The target is an SCP2 domain-containing protein from Actinomycetes.

Target sequence: MQIPEFMSPDHVAQMNRLLADSVAVKKAAAAFGGTHSLTYRLDGAPSGVEYWTFEISPTGARFRLGPPATTPDATVSVDWTTMMRSARAEREGREVPAPDAQVSGDAAMMARLQEVVEIARTIATVDSRIPEV

Starting nanobody binder, numbered sequentially along the chain: EVQVVESGGGLVQPGGSLRLSCAASGFIPGDRKSIIAWYRQAPGNQHERVAIIFRNGSTDYPDSVKGRFTISRDNAKNTGYLQMNSLKSEDTAVYYCARKVRVGFFPVYKTYWGQGTQVTVSS

This is the structural model for those sequences.
């Protein structure tokens, strides 16, 4: 059985199916109010710059790959290799390094989004293959 | 805007104690998920981390302060603490609080620094 590559289209699709089916995510998203998004900009990826967006709307939450179509509420910029190492450490149950990221945009909205994000993290648990770097 | 303010520094004799505080504003109240770390810098030296408390509550200290320094936090007050006991002249430095806040779904952080508080241990 083959597991998807971390943050590949297949991995994102599997996570999005779990998010779409989750009553907890739908309730949290509806209670939050409005349409909002957080984009990660990852410099230094093998393909150049990668973009990952987490979107919330009154109907739920999902991930989207590729440059954001609209201005996100906040953008988190971080080195791609740093992200891979941190994600792997977290997956493996090690103390997560606290690598710095640059954050631009609406910091207050970012802080509010954390509540929905925490629920999403417990729901969108899809095994994936993280690049060794 | 997130602001971090240290307090509790001062002049103390060898063997004495001080308790540093690290108050933050602009966070969502009760953010138990932030990582708090204390660093120090003496003139001419590089920054040294002297304590860290992770999101899960675990702590770590370098050998130079282990057993003498204790980090803690009060999530309801959005405040971290560094209890410093059995102080030595070598502990003289400016002490900085860093608050590391997880930014979103993935484990990356934004660090917010205070301006520092002077600790002087002198006989």
């Amino acid at each position: 059985m083959q597991i998807p590559e971390f943050m590949s289209p297949d991995h994102v699709a599997q996570m999005n199916r779990l998010l779409a089916d989750s009553v907890a995510v739908k309730k949290a998203a509806a209670a939050f109010g409005g349409t909002h998004s957080l984009t990660y900009r990852l410099d230094g990826a093998p393909s150049g710059v990668e973009y990952w967006t987490f979107e919330i709307s009154p109907t739920g939450a999902r991930f989207r790959l590729g440059p954001p179509a609209t201005t996100p509420d906040a953008t988190v910029s971080v080195d791609w290799t740093t992200m891979m190492r941190s994600a792997r450490a977290e997956r493996e149950g090690r103390e997560v390094p606290a690598p710095d990221a640059q954050v631009s945009g609406d910091a207050a909205m970012m802080a509010r989004l954390q509540e929905v994000v925490e629920i999403a993290r417990t729901i969108a648990t899809v095994d994936s293959r993280i690049p060794e770097v | 805007e997130v602001q971090v303010v240290e307090s509790g520094g001062g002049l103390v004799q060898p063997g004495g104690s001080l308790r540093l505080s690290c108050a933050a504003s602009g966070f969502i109240p009760g953010d138990r998920k932030s990582i708090i770390a204390w660093y120090r810098q003496a003139p001419g030296n590089q920054h040294e981390r002297v304590a860290i408390i992770f999101r899960n509550g675990s702590t770590d200290y370098p050998d130079s302060v282990k057993g003498r320094f204790t980090i803690s936090r009060d999530n309801a007050k959005n405040t971290g603490y560094l209890q410093m006991n059995s102080l030595k002249s070598e502990d003289t430095a400016v002490y900085y609080c860093a608050r590391k806040v997880r930014v979103g779904f993935f484990p990356v952080y934004k660090t917010y620094w205070g301006q520092g508080t002077q600790v002087t241990v002198s006989s």

All structures and outcomes here come from computational prediction, and none has been measured in an experiment.

Q: What does K110V, in the binder's CDR3 loop, do to the starting design?

A: Computed binding stays about level, so the starting design remains the parent. Lys110 rests against target Val103, which the shorter valine only grazes. Neither that packing nor the positive charge seems essential.

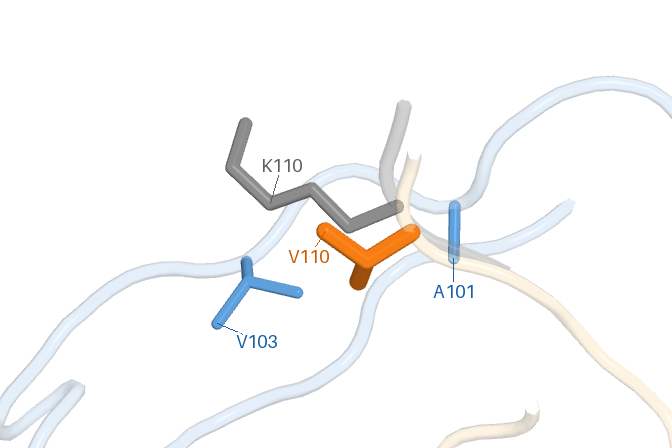
K110V beside target Ala101 and Val103, with the old side chain in gray, the new one in orange and target residues in blue. Dashes in these pictures mark polar contacts in a single prediction; only those that persist from model to model count as bonds in the text.

Q: How does S58N, in CDR2, compare with the parent?

A: The modelled interaction is essentially unchanged, and serine stays. Both side chains hydrogen-bond to target Glu95. The larger asparagine also lies against that glutamate, to no evident benefit.

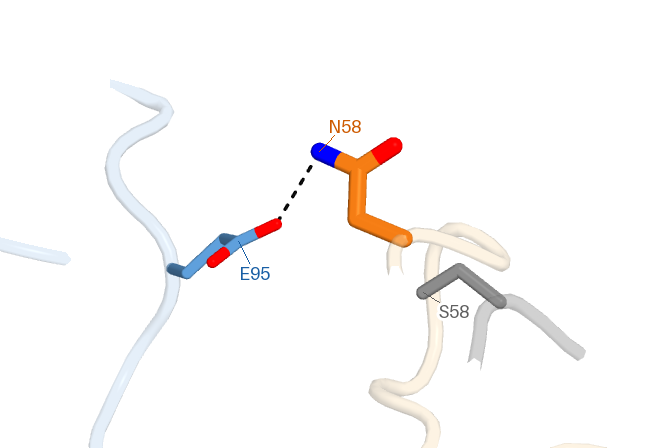
S58N next to target Glu95.

Q: What happens with F105E in CDR3?

A: Computed binding goes down sharply, and the candidate is dropped. Phe105 sits against target Phe63, Ala120, Arg121 and Ala124 and makes a backbone hydrogen bond to target Tyr40. The glutamate variant cannot be placed reliably, so its contacts are unknown. A short, negatively charged side chain may be a poor match for this largely nonpolar patch.

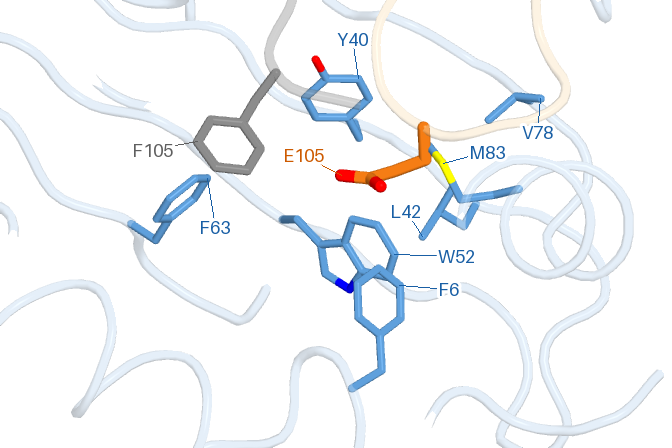
The F105E variant laid onto the parent's pose, with target residues including Tyr40, Trp52 and Phe63.

Q: One residue along, how does F106I fare?

A: This candidate is expected to be a weaker binder and is set aside. Phe106 nestles among target Phe6, Met7, Tyr40, Trp52, Phe63 and Met83, with a backbone hydrogen bond to Tyr40. With isoleucine the binder sits differently, and the residue meets only target Met83 and Pro99. A branched aliphatic group probably cannot replace a flat ring among these aromatics and methionines.

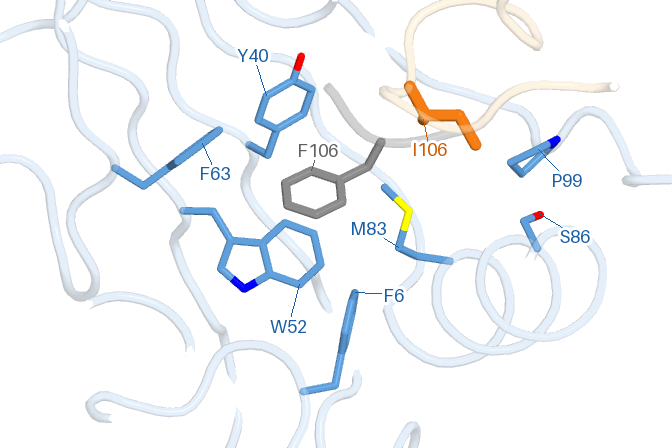
F106I with target residues including Phe6, Tyr40, Trp52, Met83 and Pro99.

Q: Back at position 105, what is the effect of F105K?

A: There is little change in computed binding, and the parent is retained. The phenylalanine's contacts give way to a backbone hydrogen bond with target Gln114, and the binder adopts another pose. Lysine is thus tolerated where glutamate is not, perhaps thanks to that alternative arrangement. It does not follow that lysine suits the original patch.

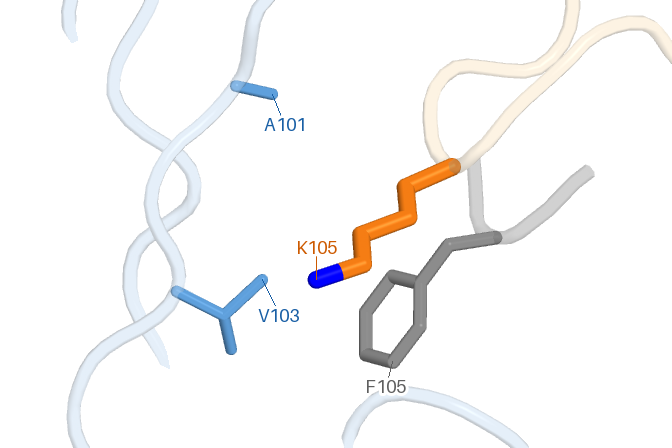
F105K near target Ala101 and Val103, with the old binder laid onto the new pose.

Q: What comes of adding a ring hydroxyl with F106Y?

A: The modelled interaction gets stronger, and this candidate becomes the parent. Tyr106 keeps the packing with target Phe6, Met7, Tyr40, Trp52 and Met83 and the backbone bond to Tyr40, though it loses target Phe63. Next door, binder Phe105 gains contact with target Val117 and a backbone hydrogen bond to target Arg121. The hydroxyl has no evident bonding partner, so the benefit may come from how the loop settles around a preserved ring.

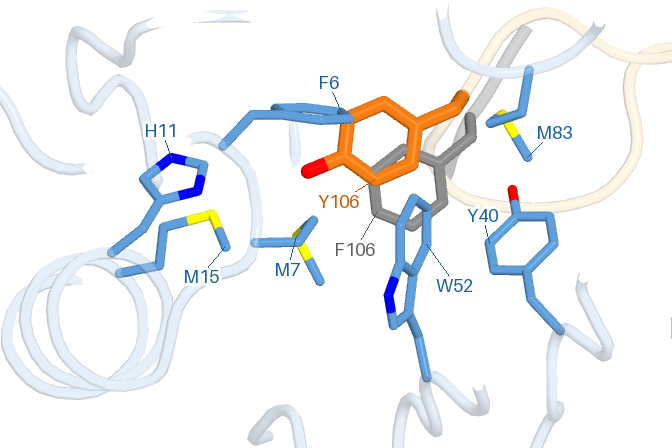
F106Y among target Phe6, Met7, His11, Met15, Tyr40, Trp52 and Met83.

Q: With Tyr106 in place, what does V108I do in CDR3?

A: It is computed to be highly unfavorable, so valine stays. Val108 fits between target Val78, Met83 and Ala101, whereas the isoleucine variant yields no dependable bound structure. Isoleucine is also hydrophobic and only one carbon larger, which suggests a space with very little room to spare.

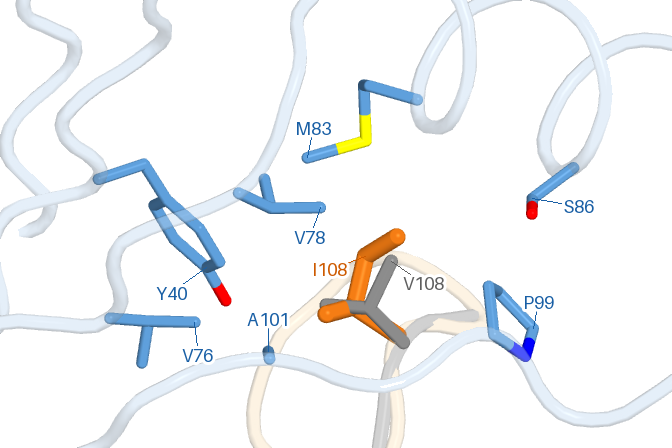
V108I with target residues including Val78, Met83 and Ala101.

Q: How does the CDR1 charge reversal K33E turn out?

A: Computed binding holds about steady, and the substitution is not adopted. Lys33 has no lasting contact with the target. Glu33 lies near the like charge of target Glu118, and binder Phe105 loses its backbone bond to target Arg121, yet neither change appears to cost much.

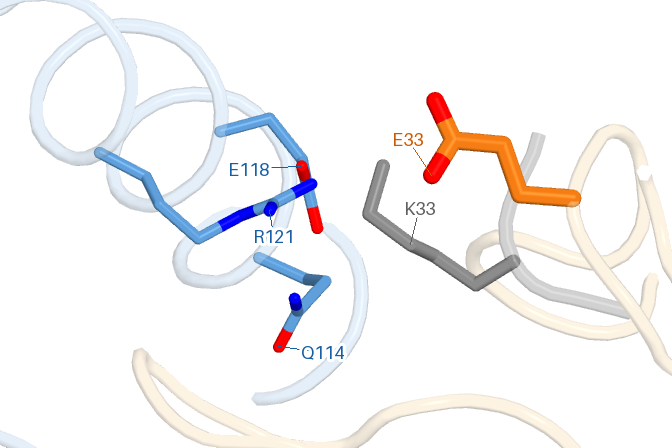
K33E alongside target Gln114, Glu118 and Arg121.

Q: What follows from Y106L in CDR3?

A: The modelled interaction gets much weaker, and tyrosine is kept. The pose shifts, and leucine touches target Val78, Met83 and Pro99, giving up the tyrosine's contacts with target Phe6, Met7, Tyr40 and Trp52. Together with the isoleucine result, this implies that the pocket favors an aromatic ring over hydrophobicity alone.

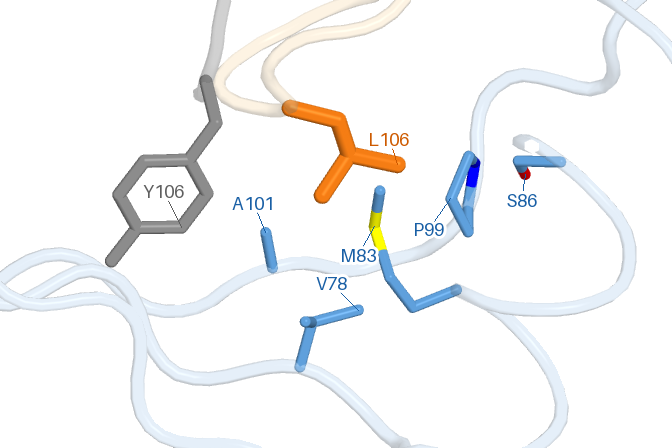
Y106L near target Val78, Met83 and Pro99, with the old binder laid onto the new pose.

Q: How does the design respond to P107D, also in CDR3?

A: A far weaker binder is expected, and the parent stands. Pro107 lies along a target helix at Ser86, Ala87 and Glu90, with a backbone hydrogen bond to Ser86. No trustworthy pose emerges for the variant. Aspartate could be repelled by Glu90, and removing proline could loosen the loop, but these possibilities cannot be separated here.

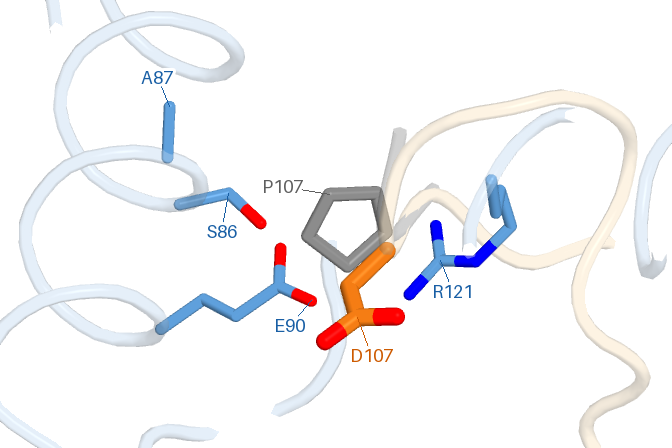
P107D with target Ser86, Ala87, Glu90 and Arg121.

Q: What is the result of the CDR2 pair N56G+D60S?

A: Computed binding goes up, and both substitutions enter the parent. Neither position holds a steady target contact before or after, and binder Phe105 loses its backbone bond to target Arg121, so the contacts do not explain the gain. Glycine allows more backbone shapes and serine removes a negative charge, but this candidate alone cannot assign the credit.

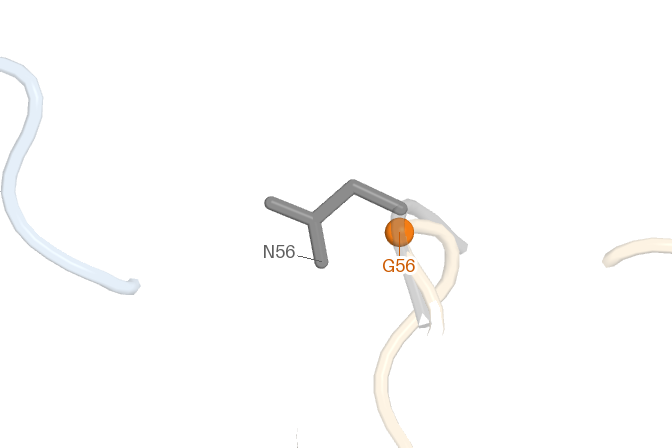
N56G, with no target residue close enough to be drawn.

Q: Staying in CDR2, what does F54P do?

A: It is computed to be favorable and is carried forward. Phe54 leans on target Glu95, while proline makes no persistent contact. Elsewhere, binder Pro29 meets target Ala107, binder framework residue Arg49 hydrogen-bonds to the backbone of target Pro97, and binder Phe105 regains its bond to target Arg121. Binder Ile28 loses touch with target Ala111. The smaller, more rigid residue may act indirectly, letting other parts of the binder settle against the target.

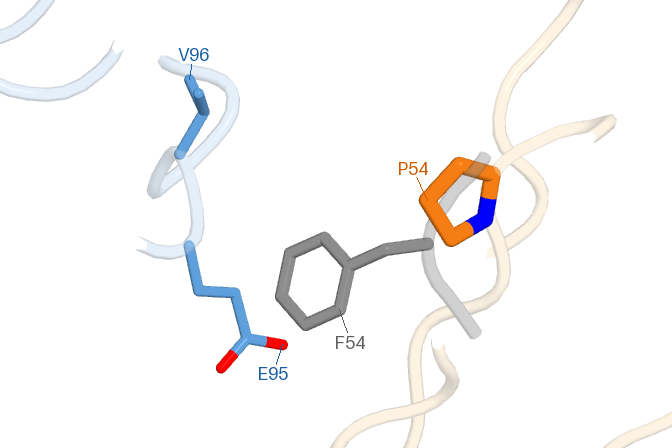
F54P beside target Glu95 and Val96.

Q: How does the CDR3 substitution Y109W perform in this parent?

A: Computed binding goes down steeply, so Tyr109 remains. Both residues lie against target Ala98 and Pro99 and form backbone-to-backbone hydrogen bonds with target Pro99 and Ala101. Tryptophan even adds target Val96, so the contacts leave the loss unexplained. Its bulkier ring might strain the fit along this target loop.

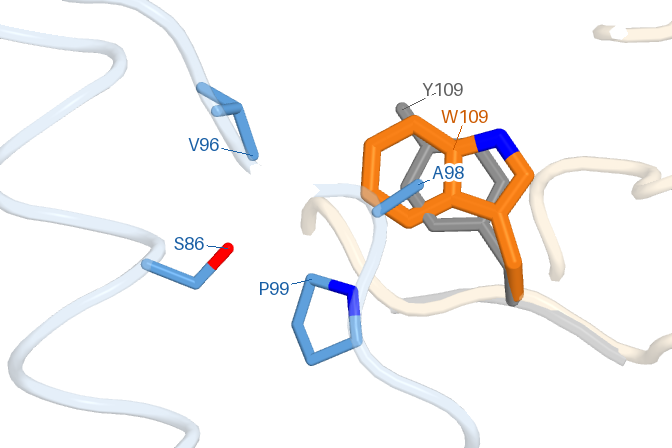
Y109W with target Ser86, Val96, Ala98 and Pro99.

Q: What happens when CDR3 receives R102E+V108W?

A: The pair is computed to be strongly unfavorable, and neither is kept. Binder Arg102 forms a salt bridge with target Glu90 and rests against target Arg121 despite their like charges. Binder Val108 occupies the space by target Val78, Met83 and Ala101. The variant's placement is too uncertain to read. Glutamate would forfeit the salt bridge, and tryptophan probably crowds a site that already disfavors isoleucine, but either or both could be responsible.

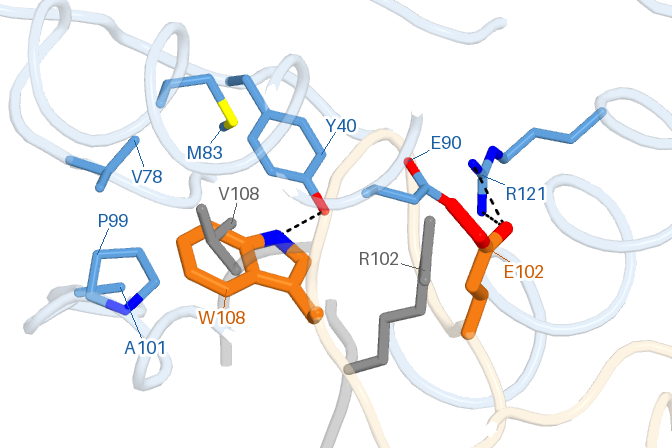
R102E+V108W with target residues including Val78, Met83, Glu90, Ala101 and Arg121.

Q: Where does I52L, in CDR2, leave the design?

A: The candidate is expected to bind about as well as the parent, which is retained. Ile52 only brushes target Glu95 and Ala98, and leucine brushes just Ala98. With such light contact, the side chain's branching seems to matter little.

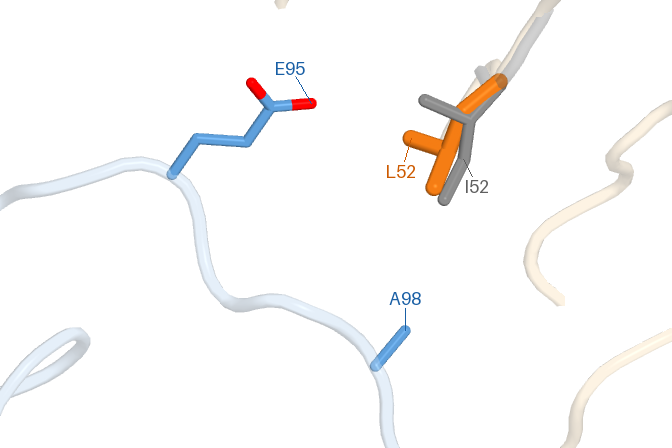
I52L near target Glu95 and Ala98.

Q: What is the effect of I35Y in CDR1?

A: The modelled interaction gets weaker, and isoleucine stays. Tyrosine makes fuller contact with target Ala98, which Ile35 hardly reaches. However, binder Pro29 parts from target Ala107, and binder Phe105 loses its backbone bond to target Arg121. The larger ring may gain local packing at the expense of the overall fit.

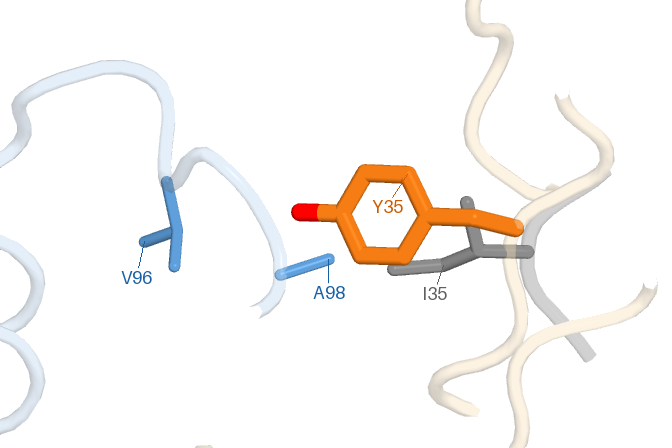
I35Y next to target Val96 and Ala98.

Q: What does S60D, restoring the original CDR2 aspartate, do?

A: Computed binding goes down, so serine is kept. In the current parent, Ser60 touches target Glu95 and hydrogen-bonds to it, whereas aspartate merely skims target Val96. A charged aspartate cannot donate that bond and would likely repel the glutamate. This isolates a benefit of Ser60 in the present background, while the contribution of Gly56 remains unknown.

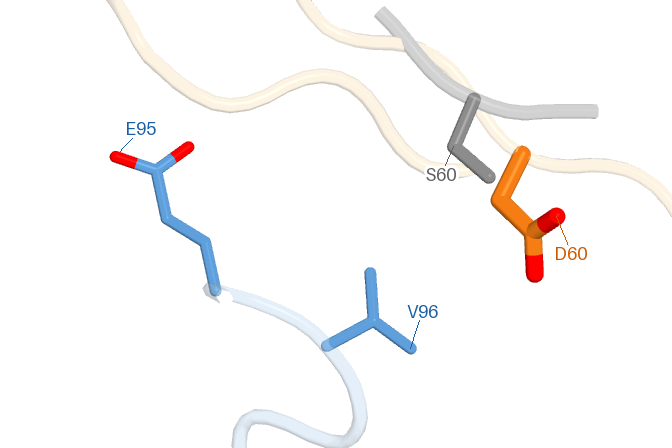
S60D with target Glu95 and Val96.

The best design overall carries F54P+N56G+D60S+F106Y. It is expected to be a much stronger binder than the starting nanobody, although confidence in its predicted interface is moderate.

Final sequence: EVQVVESGGGLVQPGGSLRLSCAASGFIPGDRKSIIAWYRQAPGNQHERVAIIPRGGSTSYPDSVKGRFTISRDNAKNTGYLQMNSLKSEDTAVYYCARKVRVGFYPVYKTYWGQGTQVTVSS

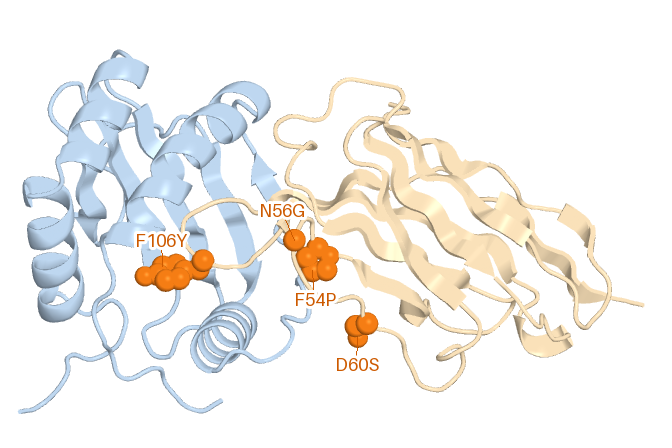
The whole final complex, with the target in pale blue, the binder in pale orange and the side chains that differ from the start as orange spheres.

Against this target, the predictions favor an interface carried mainly by CDR3. Binder position 106 does best with an aromatic ring, tyrosine ahead of phenylalanine, in the target's pocket of aromatics and methionines. The predictions also favor keeping Pro107 against the target helix, a compact Val108 in its hydrophobic niche and Tyr109 along the target loop at Ala98 to Ala101. Binder Phe105 packs broadly, though lysine is tolerated there in another pose. Binder Lys100 and Arg102 form salt bridges with target Asp100 and Glu90, respectively, but neither is tested alone.

In CDR2, the favored choices are proline at 54 and a small, neutral hydrogen-bond donor, serine, at 60, facing target Glu95. Binder positions 33, 52, 58 and 110 are indifferent to the substitutions tried. The predictions argue against acidic residues at 60, 105 and 107, aliphatic replacements at 106, and extra bulk at 35, 108 and 109, even where the larger side chain adds a contact.